The surface this antibody covers on its target, an HAD-IIIA family hydrolase from Bradyrhizobium, consists mostly of loops, with a few helical residues among them. Aromatic rings and valines lie beside charged side chains and accessible backbone. The binder is an Fv, made of heavy chain (HC) and light chain (LC) variable domains.

Target sequence: MKPVVFFDRDGVLNEDHGYLFEPGKLQWIEGAREAVKTVNDAGYLAFVVTNQSGVARGFYAEPDVEVLHRGMSDELAKVGARIDAFEYCPHHPNAVVAQYRVACVCRKPGPGMLRMLLGRMPSMSREAF

Starting binder: VH: EVQLQESGPSLVKPSQTLSLTCSVTGDSITRGAWSWIRKFPGNKLEYMGYISYQGDTLYHPSLKSRISITRDTSKNQYYLQLNSVTTEDTATYYCAREPLEYWGQGTSVTVSS VL: DIVLTQSPATLSVTPGDSVSLSCRASQSISKNLHWYQQKSHESPRLLIKYATTLVSGIPSRFSGSGSGTDFTLSINSVETEDFGMYFCQQDYSDTDTFGGGTKLEIK

Numbering is sequential along each chain, without an antibody numbering scheme. Residues marked HC or LC are the binder's, and all others are the target's. Structures and outcomes alike are computed rather than measured.

At the outset, HC CDR1 and CDR2 cover the target from Arg57 to Ala61, with CDR2 also reaching Val96 and Val97. HC Arg31 forms a salt bridge with Asp64, while LC CDR2 rests against His17 and Gly18. Each step is compared with the template, the best design up to that point.

## Step 1: HC position 52

Due to HC Ser52→Tyr, the interaction is predicted to be undermined. The small CDR2 serine lies against Gly58, whereas the tyrosine variant cannot be placed reliably on the target. Glycine lets a partner come very close to the backbone, and a ring probably needs more room than this approach leaves. The serine stays.

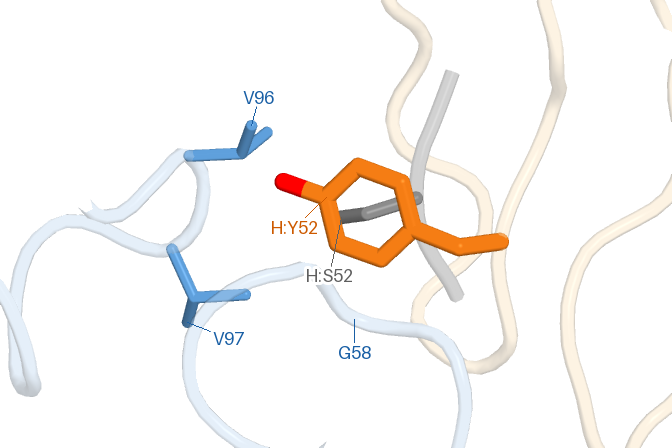
HC Ser52→Tyr near Gly58, Val96 and Val97, with the old side chain gray, the new one orange and target residues blue. In every panel, a dashed line is a polar contact in that particular model; a bond that most other predictions lack is treated as absent in the text.

## Step 2: LC position 94

Given LC Asp94→Ser, predicted binding stays about level. The CDR3 aspartate only grazes Arg57 and Asn94, and the serine only Arg57. Next door, LC Ser93 gains a backbone hydrogen bond to Arg57, to no clear benefit. An acid near an arginine need not contribute much, and the template is unchanged.

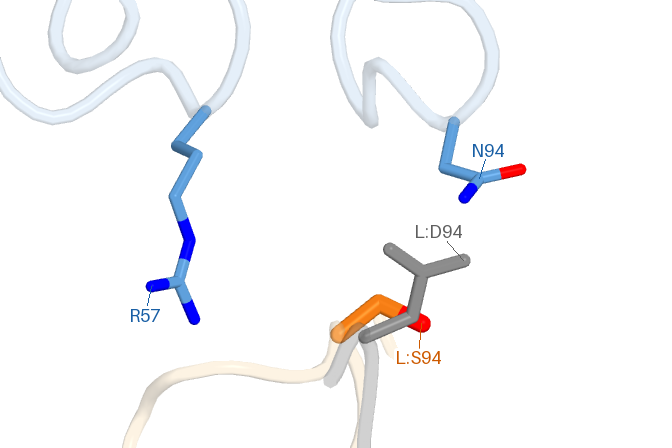
LC Asp94→Ser with Arg57 and Asn94.

## Step 3: HC positions 33 and 53

With HC Ala33→Lys and HC Tyr53→Asp together, the computed verdict is an impaired binder. In the template, HC Ala33 of CDR1 touches Phe59, and HC Tyr53 of CDR2 spreads across Gly58, Tyr60 and Ala61. The variant has no dependable bound arrangement. Burying charge against these uncharged residues could be costly, but the two effects cannot be separated. Neither edit is kept.

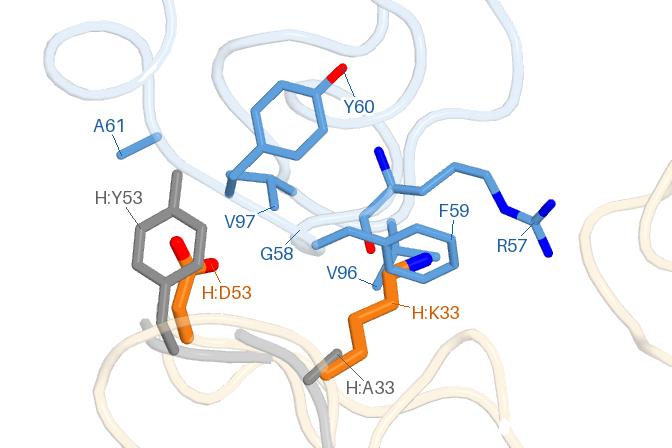
HC Ala33→Lys and HC Tyr53→Asp, laid onto the template's pose, with Arg57 to Ala61, Val96 and Val97.

## Step 4: HC position 58

The HC Leu58→Trp variant is predicted to be about as able to bind the target as the template. Both side chains meet Val96 from CDR2, so the larger one finds no new partner. Meanwhile HC Asp56 loses touch with Val96, and HC Asp27 comes near the similarly charged Glu22. The extra bulk appears to be tolerated without being useful, and leucine remains.

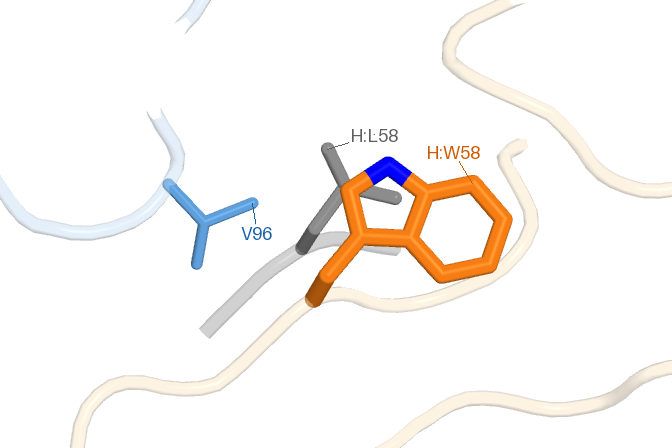
HC Leu58→Trp with Val96.

## Step 5: HC position 33

In the HC Ala33→Leu variant, modelled recognition of the target is poorer. Where alanine fits against Phe59, leucine leaves the position of the binder uncertain. Leucine is uncharged and normally suits an aromatic neighbor, so size is the likely problem, as it may also be for the lysine of step 3. Alanine is retained.

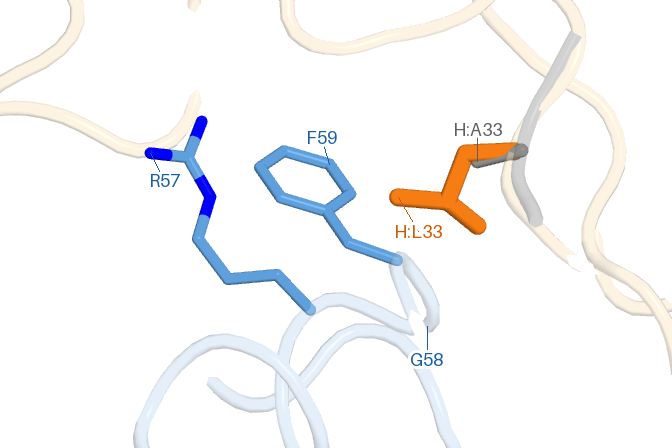
HC Ala33→Leu, laid onto the template's pose, with Arg57, Gly58 and Phe59.

## Step 6: LC position 93

Carrying LC Ser93→Trp, the binder is expected to interact more strongly than the template. The CDR3 serine merely brushes Arg57, but tryptophan lies against Ser53, Arg57, His92 and Asn94. Its broad, electron-rich ring suits the flat groups of arginine and histidine, and it probably fills space that serine leaves open. This variant becomes the template.

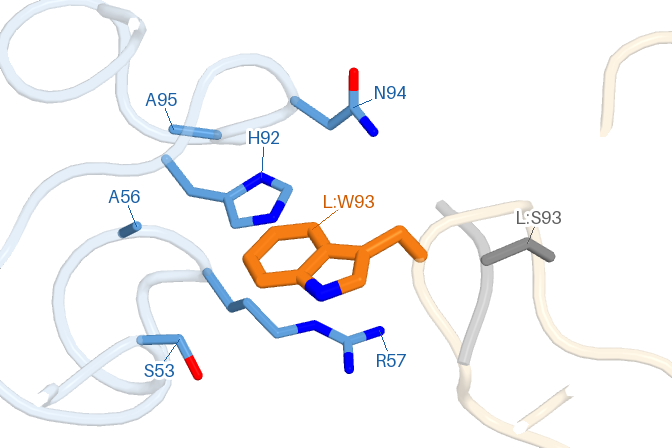
LC Ser93→Trp with Ser53, Ala56, Arg57, His92, Asn94 and Ala95.

## Step 7: LC position 96

With LC Asp96→Leu, the computed interaction is essentially undisturbed. Either CDR3 side chain makes only glancing contact with Arg57, which suggests that the acid supplies little attraction. Elsewhere, LC Lys49 gains a hydrogen bond to the backbone of His17, without a clear advantage. The template keeps its aspartate.

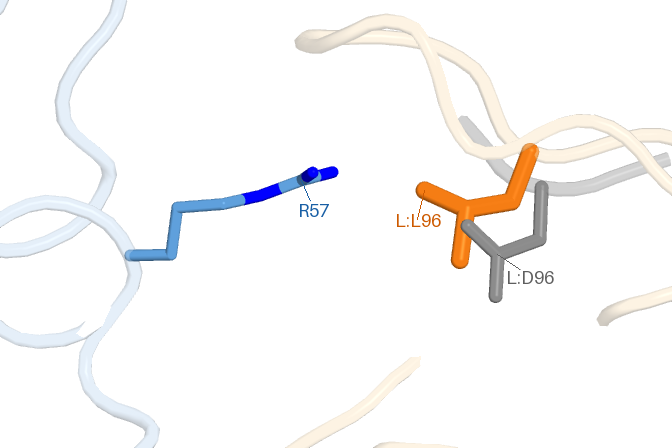
LC Asp96→Leu with Arg57.

## Step 8: HC position 98 and LC position 96

Given HC Glu98→Phe and LC Asp96→Leu, predicted binding rises. The HC CDR3 glutamate contacts Phe59, while phenylalanine reaches Tyr19 as well. HC Tyr53 also gains contact with Val97 and a hydrogen bond to the backbone of Val55. LC Leu96 still only skirts Arg57.

Since the leucine alone makes little difference in step 7, the gain points to HC position 98, at least alongside that leucine. An uncharged side chain plausibly suits these aromatic neighbors better than an acid. Both edits enter the template.

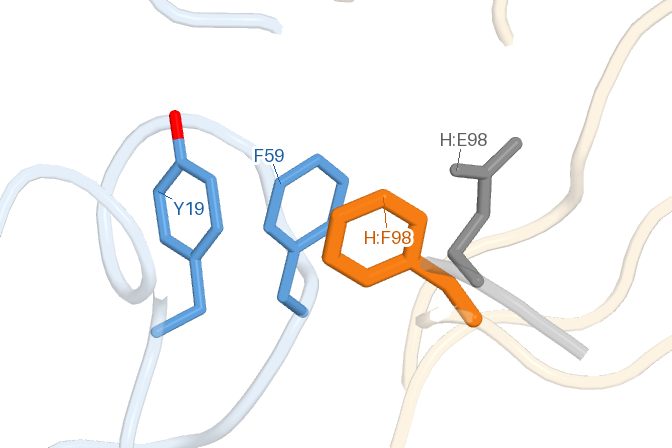
HC Glu98→Phe with Tyr19 and Phe59.

## Step 9: HC position 98

For HC Phe98→Thr, the computed verdict is a roughly equivalent binder. Threonine keeps the contact with Phe59 but gives up Tyr19, and a backbone hydrogen bond between HC Gly32 and Phe59 disappears. This refines the reading of step 8: because a small neutral residue serves about as well, removing the glutamate may matter more than adding a ring. Phenylalanine stays in the template.

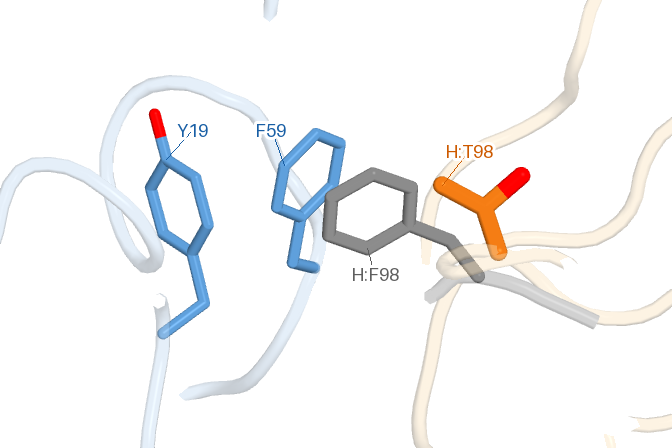
HC Phe98→Thr with Tyr19 and Phe59.

## Step 10: HC position 32

The HC Gly32→Val variant is predicted to be better able to bind the target. The CDR1 glycine offers a backbone hydrogen bond to Phe59, which valine trades for nonpolar contact with Phe21. HC Phe98 now reaches Phe21 too, and HC Gln54 forms a hydrogen bond with Gln99.

The positive charges also shift. HC Arg97 is no longer close to Lys25, but LC Lys49 approaches it and leaves His17. Covering the Phe21 ring is a plausible source of the gain, although these wider adjustments may share in it. Valine is carried forward.

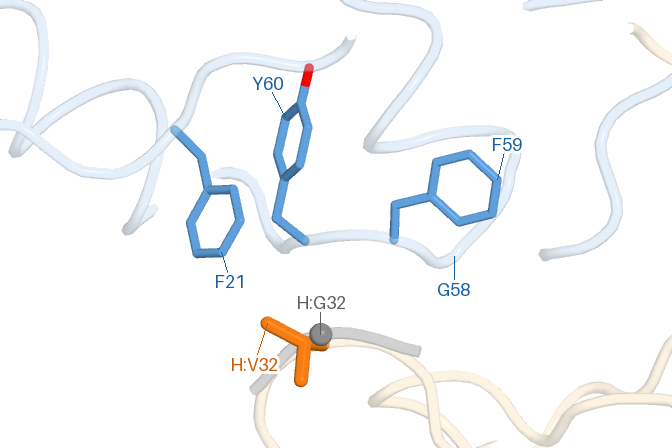
HC Gly32→Val with Phe21, Gly58, Phe59 and Tyr60.

## Step 11: HC position 54

In the HC Gln54→Asn variant, modelled recognition remains intact. The shorter CDR2 amide loses the hydrogen bond to Gln99 and just skims Val97. That bond seems to be worth little, as is common where water can take the place of a polar partner. The template retains glutamine.

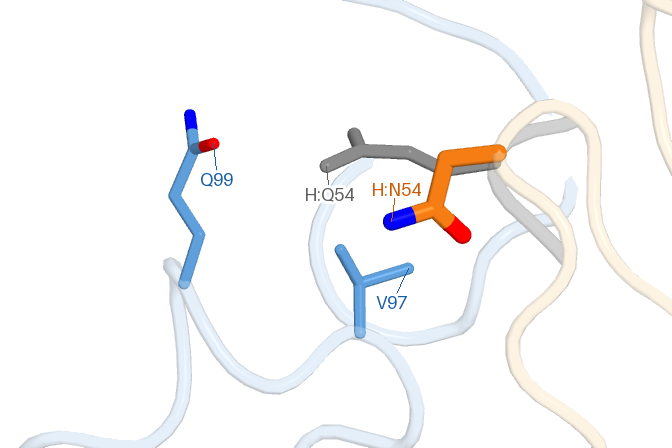
HC Gln54→Asn with Val97 and Gln99.

## Step 12: HC positions 32 and 53

Carrying HC Val32→Ile and HC Tyr53→Phe, the binder is expected to interact more weakly than the template. Isoleucine keeps Phe21 and adds Tyr60, and HC Gln54 settles against Val97. Phenylalanine preserves the ring contacts of tyrosine but has no hydroxyl to bond with the backbone of Val55. That loss could explain the result, as could crowding by isoleucine, since neither edit is tested alone. Both are set aside.

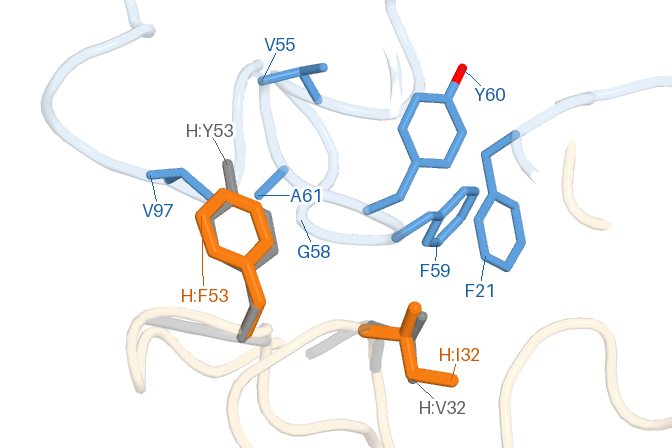
HC Val32→Ile and HC Tyr53→Phe with Phe21, Val55, Gly58 to Ala61 and Val97.

## Step 13: LC position 49

Due to LC Lys49→Asn, the interaction is predicted to be reinforced. This framework lysine sits near Lys25, where like charges can repel. Asparagine removes the charge and forms a hydrogen bond to the backbone of His17. Lysine bonds to the same backbone in step 7 without clear benefit, so relief of repulsion may be the larger part of the gain. The edit joins the template.

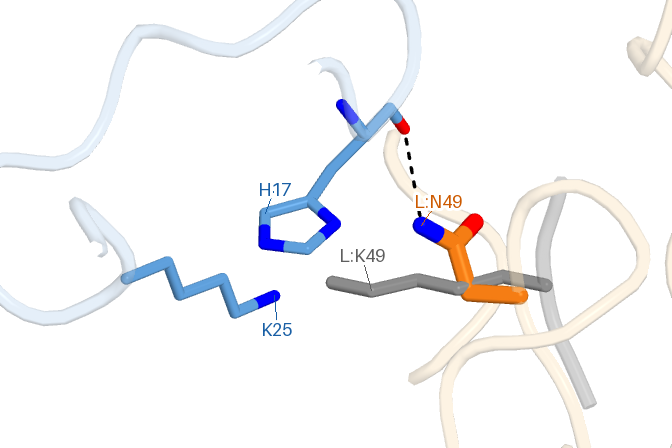
LC Lys49→Asn with His17 and Lys25.

## Step 14: HC position 56 and LC position 96

Given HC Asp56→Arg and LC Leu96→Arg, predicted binding drops sharply. The HC CDR2 aspartate rests on Val96 and Val97 and hydrogen bonds to the backbone of Ala98, whereas arginine hardly engages any of them. LC Arg96 reaches Phe59 but brings positive charge close to Arg57, and HC Pro99 loses contact with Phe21. Lost anchoring and new repulsion are both plausible causes, and their shares are unknown. Neither edit is adopted.

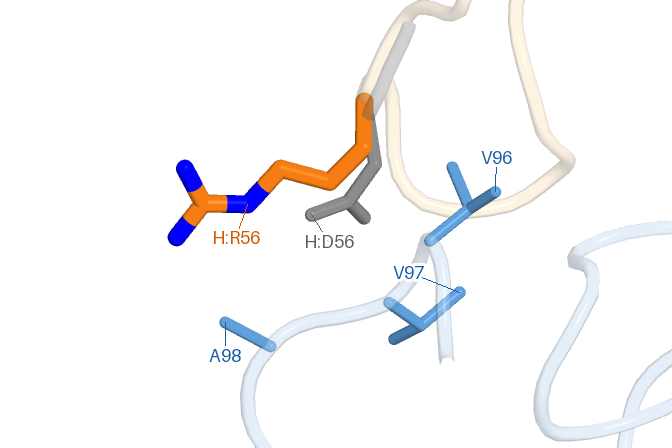
HC Asp56→Arg with Val96, Val97 and Ala98.

## The resulting design

The best design is that of step 13, which combines HC Gly32→Val and HC Glu98→Phe with LC Lys49→Asn, LC Ser93→Trp and LC Asp96→Leu. It is predicted to bind far better than the starting Fv, and its interface is modelled with confidence.

Final binder: VH: EVQLQESGPSLVKPSQTLSLTCSVTGDSITRVAWSWIRKFPGNKLEYMGYISYQGDTLYHPSLKSRISITRDTSKNQYYLQLNSVTTEDTATYYCARFPLEYWGQGTSVTVSS VL: DIVLTQSPATLSVTPGDSVSLSCRASQSISKNLHWYQQKSHESPRLLINYATTLVSGIPSRFSGSGSGTDFTLSINSVETEDFGMYFCQQDYWDTLTFGGGTKLEIK

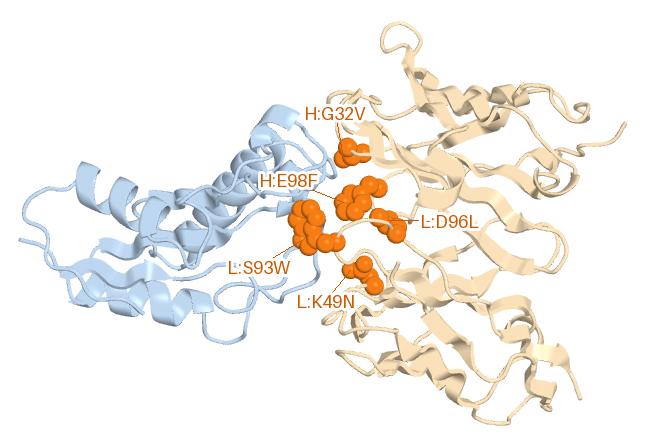
The whole final complex, with the target pale blue, the binder pale orange and side chains that differ from the start as orange spheres.

## What the target asks of a binder

The predictions favor small side chains at HC 33 and HC 52, where the binder closely approaches Phe59 and Gly58. Around that center, they favor valine at HC 32 against Phe21, a neutral residue at HC 98 beside Phe59, and tryptophan at LC 93 against Arg57, His92 and Asn94.

Polar groups are favored where they meet target backbone: asparagine at LC 49 and, on the less direct evidence of paired edits, tyrosine at HC 53 and aspartate at HC 56. The final model also holds HC Tyr50 against Arg57, Phe59 and Val96, with salt bridges from HC Arg31 to Asp64 and from HC Glu101 to Lys25, though no step tests these. HC 54, HC 58 and LC 94 appear more forgiving.

The predictions argue against bulk beside Gly58 and Phe59 at HC 52 and HC 33, an acid at HC 98, and positive charge facing Lys25 or, less certainly, Arg57.